Side-chain replacements in a minibinder against ImmR

The target was the HTH-type transcriptional regulator ImmR from Bacillota.

Target sequence: MNILGKRIKQLREENHLNQIELAKTLNISNTTLSQYETGQRVPSDDVKIKICKIFNVTLDYLLGVSETRNYETETIAAHHDGEEFTNEELEEIEAFKEFVKSRRNK

Starting binder sequence: SDEEEEAAAIKELARLLTKMRGLRRSIIVVMNDDDDEEVNKAVIRELLSDLITHYNLFRSLAKKMGFSHPGLDRILYEYAKFKDDVKKILAQ

Predicted structure:
């Protein structure tokens, strides 16, 4: 079973991207992306690295060497906030979280 | 019920925000790519179109529900600014 293709598809779906959108980002055809996800074609190292950057995962995770997407474990918790999300993204997440909290207290 | 409708709307806002964040990441990746400039601009135009659509859905749902909060205002402002900045870059 092709773990690389399954993880590409899983990451794409978790981020609410369809195949056309991810293919555009990777500058490949929709057909080529479909072949990566089904295991019919193996992406180049450059494409693998791009996928890792887009979804903030390690190459080891993408290739099935590790079950850890990035260093999110308790042993590196301080790095997870910076490694997984940018400071701008963390501010955005916190802003939405504060809104949700305001609805619960209403 | 009103509680179920509000919860569903908040869940949808969260989904839309996650999509918008992914589209923003994708645009930034392509903007920093050192490949063919015109190919990259064409890709960015398509991603920007998708971002604008999701931004409008997010804004419209928040307005429909009467949601008002500094956190939502900040999110809307930052994405509106990002969309405008990308439009300016594409016009160069």
């Amino acid at each position: 079973m092709n773990i690389l293709g399954k993880r590409i598809k899983q990451l794409r779906e978790e981020n609410h991207l369809n195949q056309i959108e991810l293919a555009k980002t990777l500058n490949i055809s929709n057909t080529t992306l479909s072949q990566y996800e089904t295991g019919q074609r193996v992406p180049s190292d450059d494409v693998k690295i791009k996928i890792c950057k887009i979804f903030n995962v390690t190459l080891d995770y993408l290739l099935g060497v590790s079950e850890t997407r990035n260093y999110e474990t308790e042993t590196i918790a301080a790095h997870h906030d910076g490694e997984e999300f940018t400071n701008e993204e963390l501010e955005e997440i916190e802003a939405f979280k504060e809104f949700v909290k305001s609805r619960r207290n209403k | 019920s009103d509680e179920e409708e509000e919860a569903a709307a908040i869940k949808e806002l969260a989904r839309l925000l996650t999509k918008m964040r992914g589209l923003r990441r994708s645009i930034i990746v392509v903007m920093n790519d050192d490949d063919d400039e015109e190919v990259n601009k064409a890709v960015i135009r398509e991603l920007l179109s998708d971002l604008i659509t999701h931004y409008n859905l997010f804004r419209s749902l928040a307005k429909k529900m009467g949601f008002s909060h500094p956190g939502l205002d900040r999110i809307l402002y930052e994405y509106a600014k990002f969309k405008d900045d990308v439009k300016k870059i594409l016009a160069q």

All structures and binding outcomes described here were computed predictions, and none was measured in an experiment.

The first candidate carried Ser26Leu and Val29Ala, both in helix 1 of the binder, and its predicted affinity was much higher than that of the starting design. Ser26 had only grazed the target's Thr25, whereas leucine lay against target residues Leu17, Glu21, Leu22, Thr25 and Ile54. Ala29 kept the contact that valine had made with the target's Ile54. Along the same helix, binder Thr18 and Leu23 gained contacts with target Asn15 and Leu17, respectively, and binder Arg25 formed a hydrogen bond to the backbone of target Phe55. Covering a largely nonpolar patch with leucine was a plausible source of the gain, although the two replacements were not tested separately. This candidate became the parent sequence.

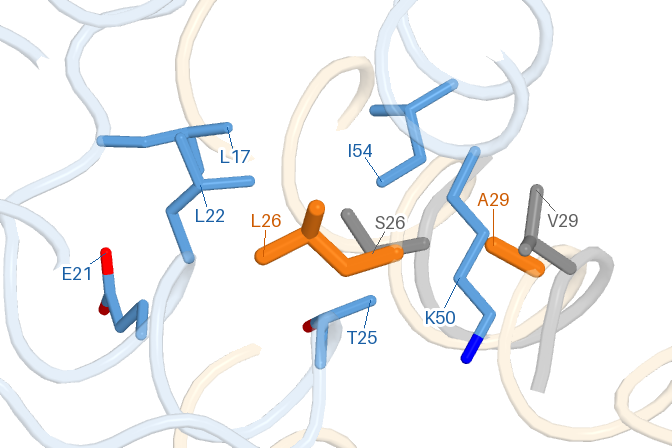
Ser26Leu and Val29Ala beside target Leu17, Glu21, Leu22, Thr25 and Ile54, with old side chains in gray, new ones in orange and target residues in blue. Here and below, any dashes link polar atoms that lie close in one sampled model; some don't hold up in repeat predictions, and the text doesn't count them.

With Val39His, in helix 2, predicted affinity increased over that of the parent sequence. Valine had made no lasting contact with the target, but histidine formed a hydrogen bond with the target's Asn27. The imidazole ring reaches farther than valine and can donate or accept a hydrogen bond, which probably suited it to this amide partner. His39 was carried forward.

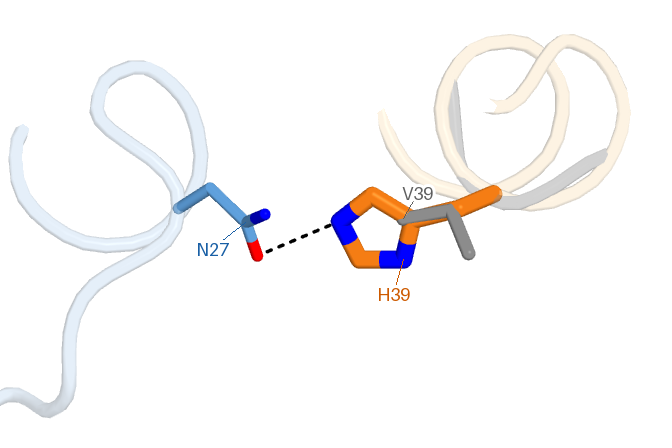
Val39His shown with target Asn27.

The candidate with Thr18Tyr, in helix 1, scored far below the parent sequence in predicted binding. Threonine had touched both Asn15 and His16 of the target, and tyrosine retained only His16. Binder Arg25 found new partners in target Asn15 and Glu83, but binder Lys19, Leu23 and Leu26 lost their respective contacts with target His16, Leu17 and Leu22. The large ring apparently disturbed the seating of this stretch of helix, and Thr18 was kept.

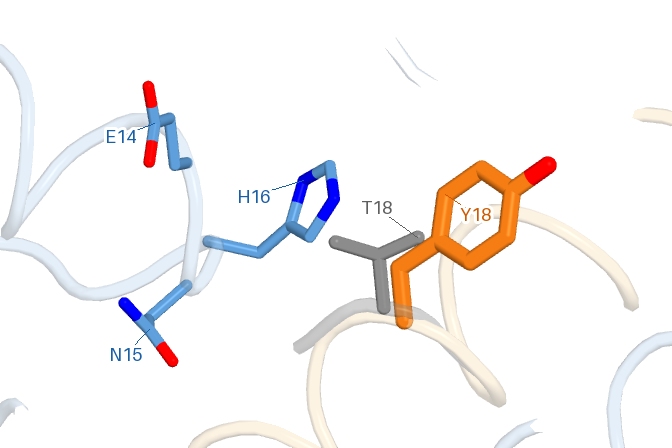
Thr18Tyr beside target Glu14, Asn15 and His16.

Glu78His, in helix 3, left predicted affinity about the same. Neither side chain held a steady contact with the target, and a new salt bridge between binder Arg24 and target Glu88 brought no evident benefit. The parent sequence was unchanged.

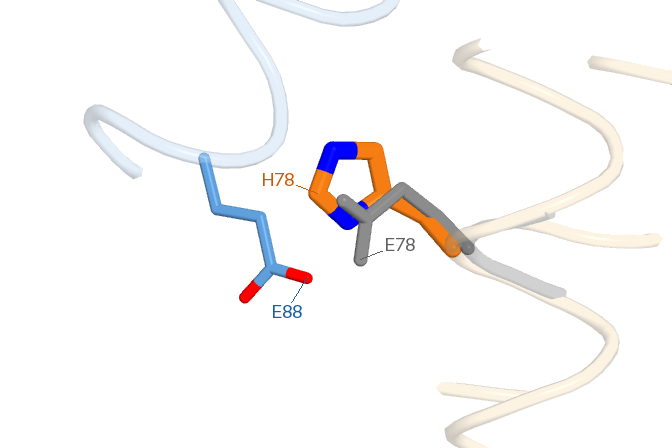
Glu78His shown with target Glu88.

Phe67Leu, in the loop between helices 2 and 3, was computed to be strongly unfavorable. Phenylalanine had rested against the target's Phe99 and Arg103; leucine met Phe96 and Phe99 instead, and the binder shifted on the target. Some new contacts formed, but binder Ile10 and Leu13 both lost target Phe99, and binder Ala14 lost target Phe96. The cost therefore seemed to lie in the rearrangement, which loosened the hold of helix 1 on these aromatic rings. The replacement was discarded.

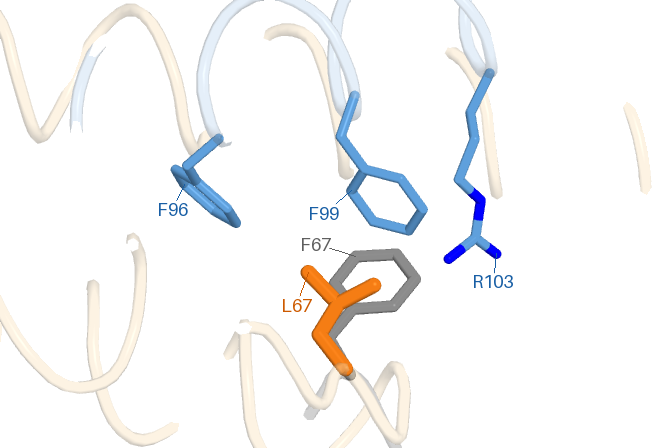
Phe67Leu with target Phe96, Phe99 and Arg103, the old binder superimposed on the new pose.

The Arg15Lys candidate, altered in helix 1, scored level with the parent sequence. Arginine had lain against the target's His16, which lysine only brushed, while binder Glu6 made additional contact with target Arg103. Exchanging one flexible, positively charged side chain for another appeared to matter little here, and lysine was not adopted.

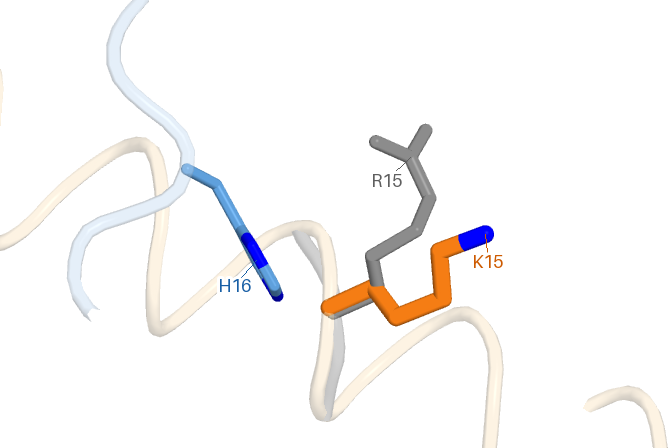
Arg15Lys beside target His16.

Ala14Asn in helix 1 was combined with Phe67Gly in the loop, and predicted affinity was essentially unchanged. Asparagine still touched the target's Phe96, as alanine had. Glycine gave up the contacts of Phe67, and binder Ile10 and Phe58 lost target Phe99 and Phe96, respectively. However, binder Met65 now lay against target Phe99 and hydrogen-bonded through its backbone to target Arg103, the same partners that Phe67 had served. Glycine may have let the loop adjust in a way that leucine did not, although a contribution from Asn14 could not be excluded. Neither replacement was retained.

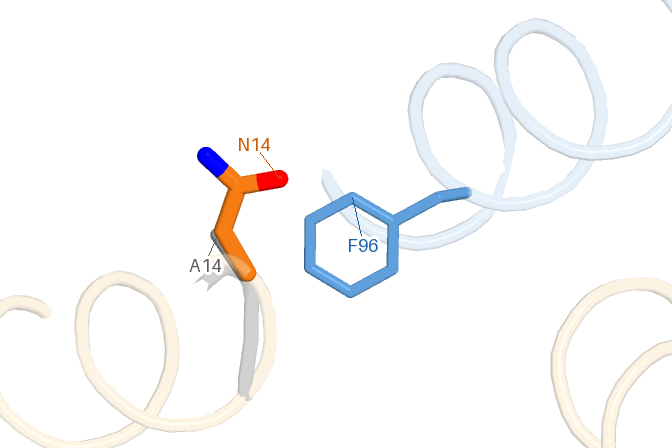
Ala14Asn beside target Phe96.

Predicted affinity was higher with Arg15Tyr in helix 1. Tyrosine contacted the target's His16, just as arginine had, so the contacts alone did not explain the gain. A flat, relatively rigid ring may fit against histidine better than the flexible chain of arginine or lysine. Tyr15 joined the parent sequence.

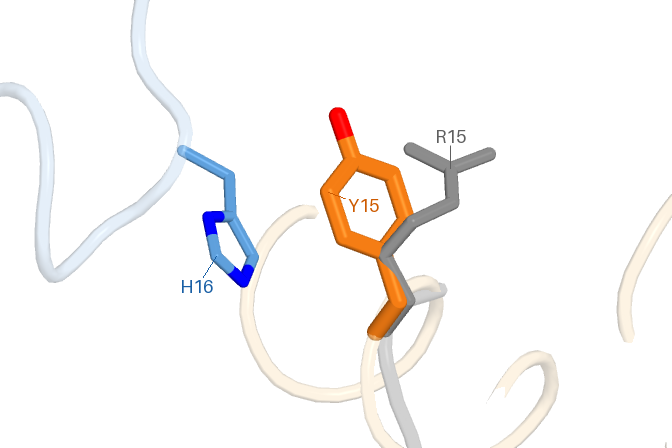
Arg15Tyr beside target His16.

Leu26Ala in helix 1, together with Arg74Lys in helix 3, decreased predicted affinity sharply. Alanine reduced the broad footprint of Leu26 to a faint touch on the target's Thr25, and binder Thr18, Leu23 and Val30 also lost contacts nearby. Lys74 preserved the salt bridge with target Glu91, though not the close fit that arginine had made against it. Uncovering the nonpolar patch was the likelier cause, consistent with the first candidate, but this pair did not isolate it. Both replacements were dropped.

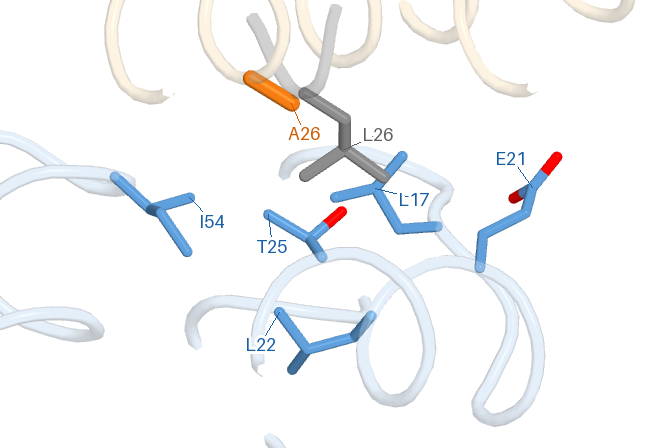
Leu26Ala with target Leu17, Glu21, Leu22, Thr25 and Ile54.

For Thr18Glu, in helix 1, predicted affinity was much lower than that of the parent sequence. Glutamate touched the target's His16 and added a hydrogen bond to it, but no longer met Asn15. Binder Leu23 lost target Leu17 and Glu21, and binder Leu26 lost target Leu22. Tyrosine had caused similar losses despite its different chemistry, which suggested that the site had room only for a compact side chain. Threonine stayed in place.

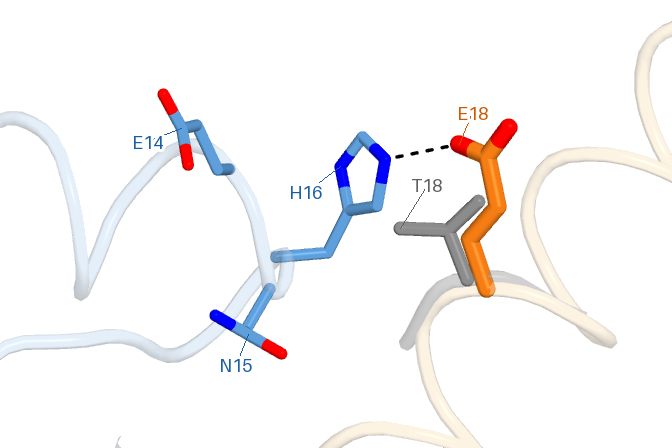
Thr18Glu beside target Glu14, Asn15 and His16.

A candidate with Glu6Ala and Arg24Asn, both in helix 1, scored below the parent sequence. Glu6 had formed a salt bridge with the target's Arg103, and Arg24 one with its Glu92; neither new side chain kept a steady contact. Binder Asp33 gained a salt bridge with target Lys50, but binder Arg74 lost its bridge with target Glu91, and binder Leu13 and Phe58 parted from target Phe99 and Phe96, respectively. The removed charge pairs may have helped to hold the interface in register, though their separate shares were unknown. The parent sequence was retained.

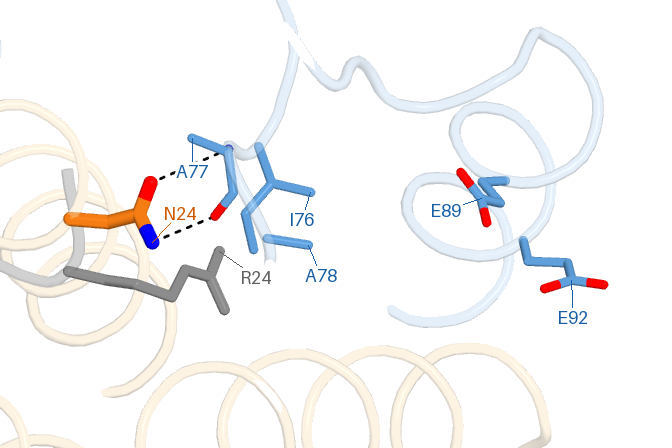
Arg24Asn in the region of target Glu89 and Glu92.

The combination of Leu13Arg and Leu26Tyr in helix 1 was computed to be highly unfavorable. The complex could not be modelled with confidence, so no contacts could be assigned to the new residues. Leu13 had lain against the target's Phe96 and Phe99, where a charged group would probably be poorly accommodated, and tyrosine may have been too bulky for the patch occupied by Leu26. Either or both could have been responsible, and neither was kept.

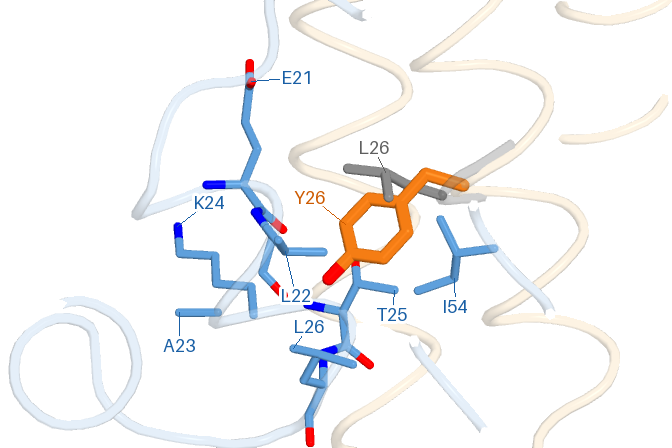
Leu26Tyr near target Glu21, Leu22, Thr25 and Ile54, the variant superimposed on the earlier design's pose.

Asp50Asn, in helix 2, made no appreciable difference to predicted affinity. Aspartate had placed a negative charge close to the target's Glu21, and asparagine exchanged this for a hydrogen bond. The apparent repulsion may have cost little, perhaps because binder Lys19 already paired with that glutamate. Asp50 remained.

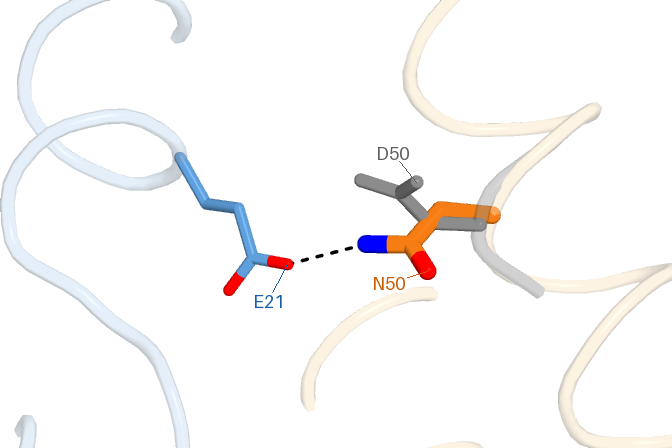
Asp50Asn beside target Glu21.

Predicted affinity decreased with Arg21His in helix 1. Histidine kept the contacts with the target's Glu89 and Ile93, but made only a hydrogen bond to Glu92, where arginine had made a salt bridge. Binder Leu17 lost its contact with that glutamate and binder Tyr79 its hydrogen bond to it, while binder Glu78 came close to its like charge. A long, positively charged side chain thus seemed to organize the contacts around target Glu92 better than a shorter, mostly neutral one. Arg21 was kept.

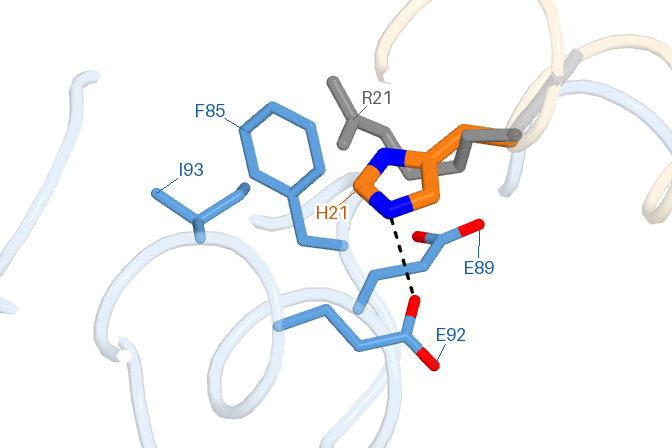
Arg21His with target Phe85, Glu89, Glu92 and Ile93.

The candidate carrying Asp50Lys in helix 2 and Arg74Ser in helix 3 scored about the same as the parent sequence. Lysine turned the like-charge approach to the target's Glu21 into a salt bridge, while serine gave up the salt bridge and close contact with its Glu91. A gain and a loss may have cancelled, or both positions may have mattered little, as Asp50Asn had suggested for one of them. The pair was not carried forward.

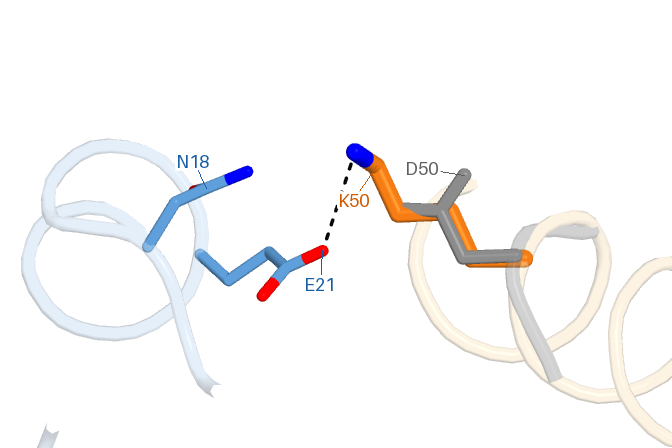
Asp50Lys beside target Asn18 and Glu21.

Ile10Tyr, in helix 1, lowered predicted affinity greatly. Tyrosine kept the contacts of isoleucine with the target's Phe99 and Arg103 and also reached Val100, but the binder moved. Its Leu13, Leu17 and Arg21 lost their respective contacts with target Phe99, Glu92 and Glu89. The larger ring probably displaced the helix, so that a local gain was paid for over several turns. The replacement was not adopted.

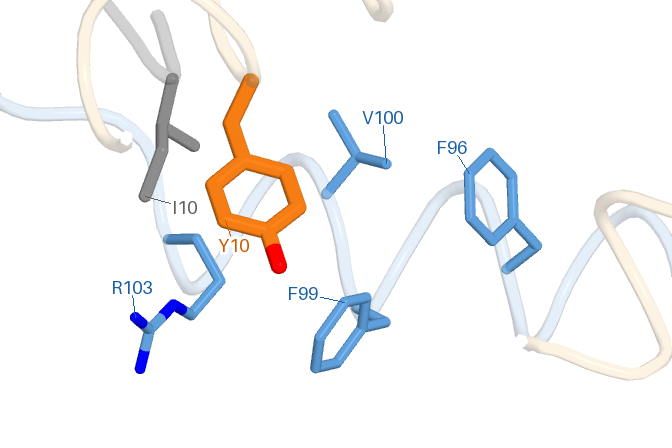
Ile10Tyr with target Phe96, Phe99, Val100 and Arg103.

The best design overall was the parent sequence carrying Arg15Tyr, Ser26Leu, Val29Ala and Val39His. Its interface was modelled with confidence, and its predicted affinity was far higher than that of the starting design.

Final binder sequence: SDEEEEAAAIKELAYLLTKMRGLRRLIIAVMNDDDDEEHNKAVIRELLSDLITHYNLFRSLAKKMGFSHPGLDRILYEYAKFKDDVKKILAQ

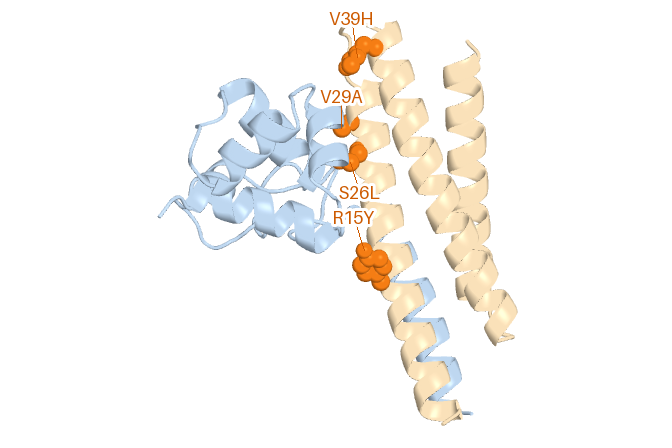
The whole final complex, with the target in pale blue, the binder in pale orange and the side chains that differ from the start as orange spheres.

The predictions favored a binder that covered two nonpolar regions of ImmR with closely fitting side chains. The patch around target Leu17, Leu22 and Ile54 was best served by binder Leu26, accompanied by Leu23 and Ala29. Target Phe96 and Phe99 were covered by binder Ile10, Leu13, Phe58, Phe67 and Leu72. Around these regions, the predictions favored binder Tyr15 against target His16, a compact Thr18 beside target Asn15, and a hydrogen-bonding His39 facing target Asn27. They also favored a long, positive Arg21 for target Glu92, and keeping binder Glu6 and Arg24, judged as a pair, opposite target Arg103 and Glu92.

The replacements to avoid, by these predictions, were tyrosine at binder position 10, tyrosine or glutamate at 18, histidine at 21 and leucine at 67. Alanine or tyrosine at 26 and arginine at 13 were also suspect, although each was tested only alongside another change. Altering the charge at binder positions 50 and 78 brought no computed benefit, and a new local contact was generally not worth unseating helix 1.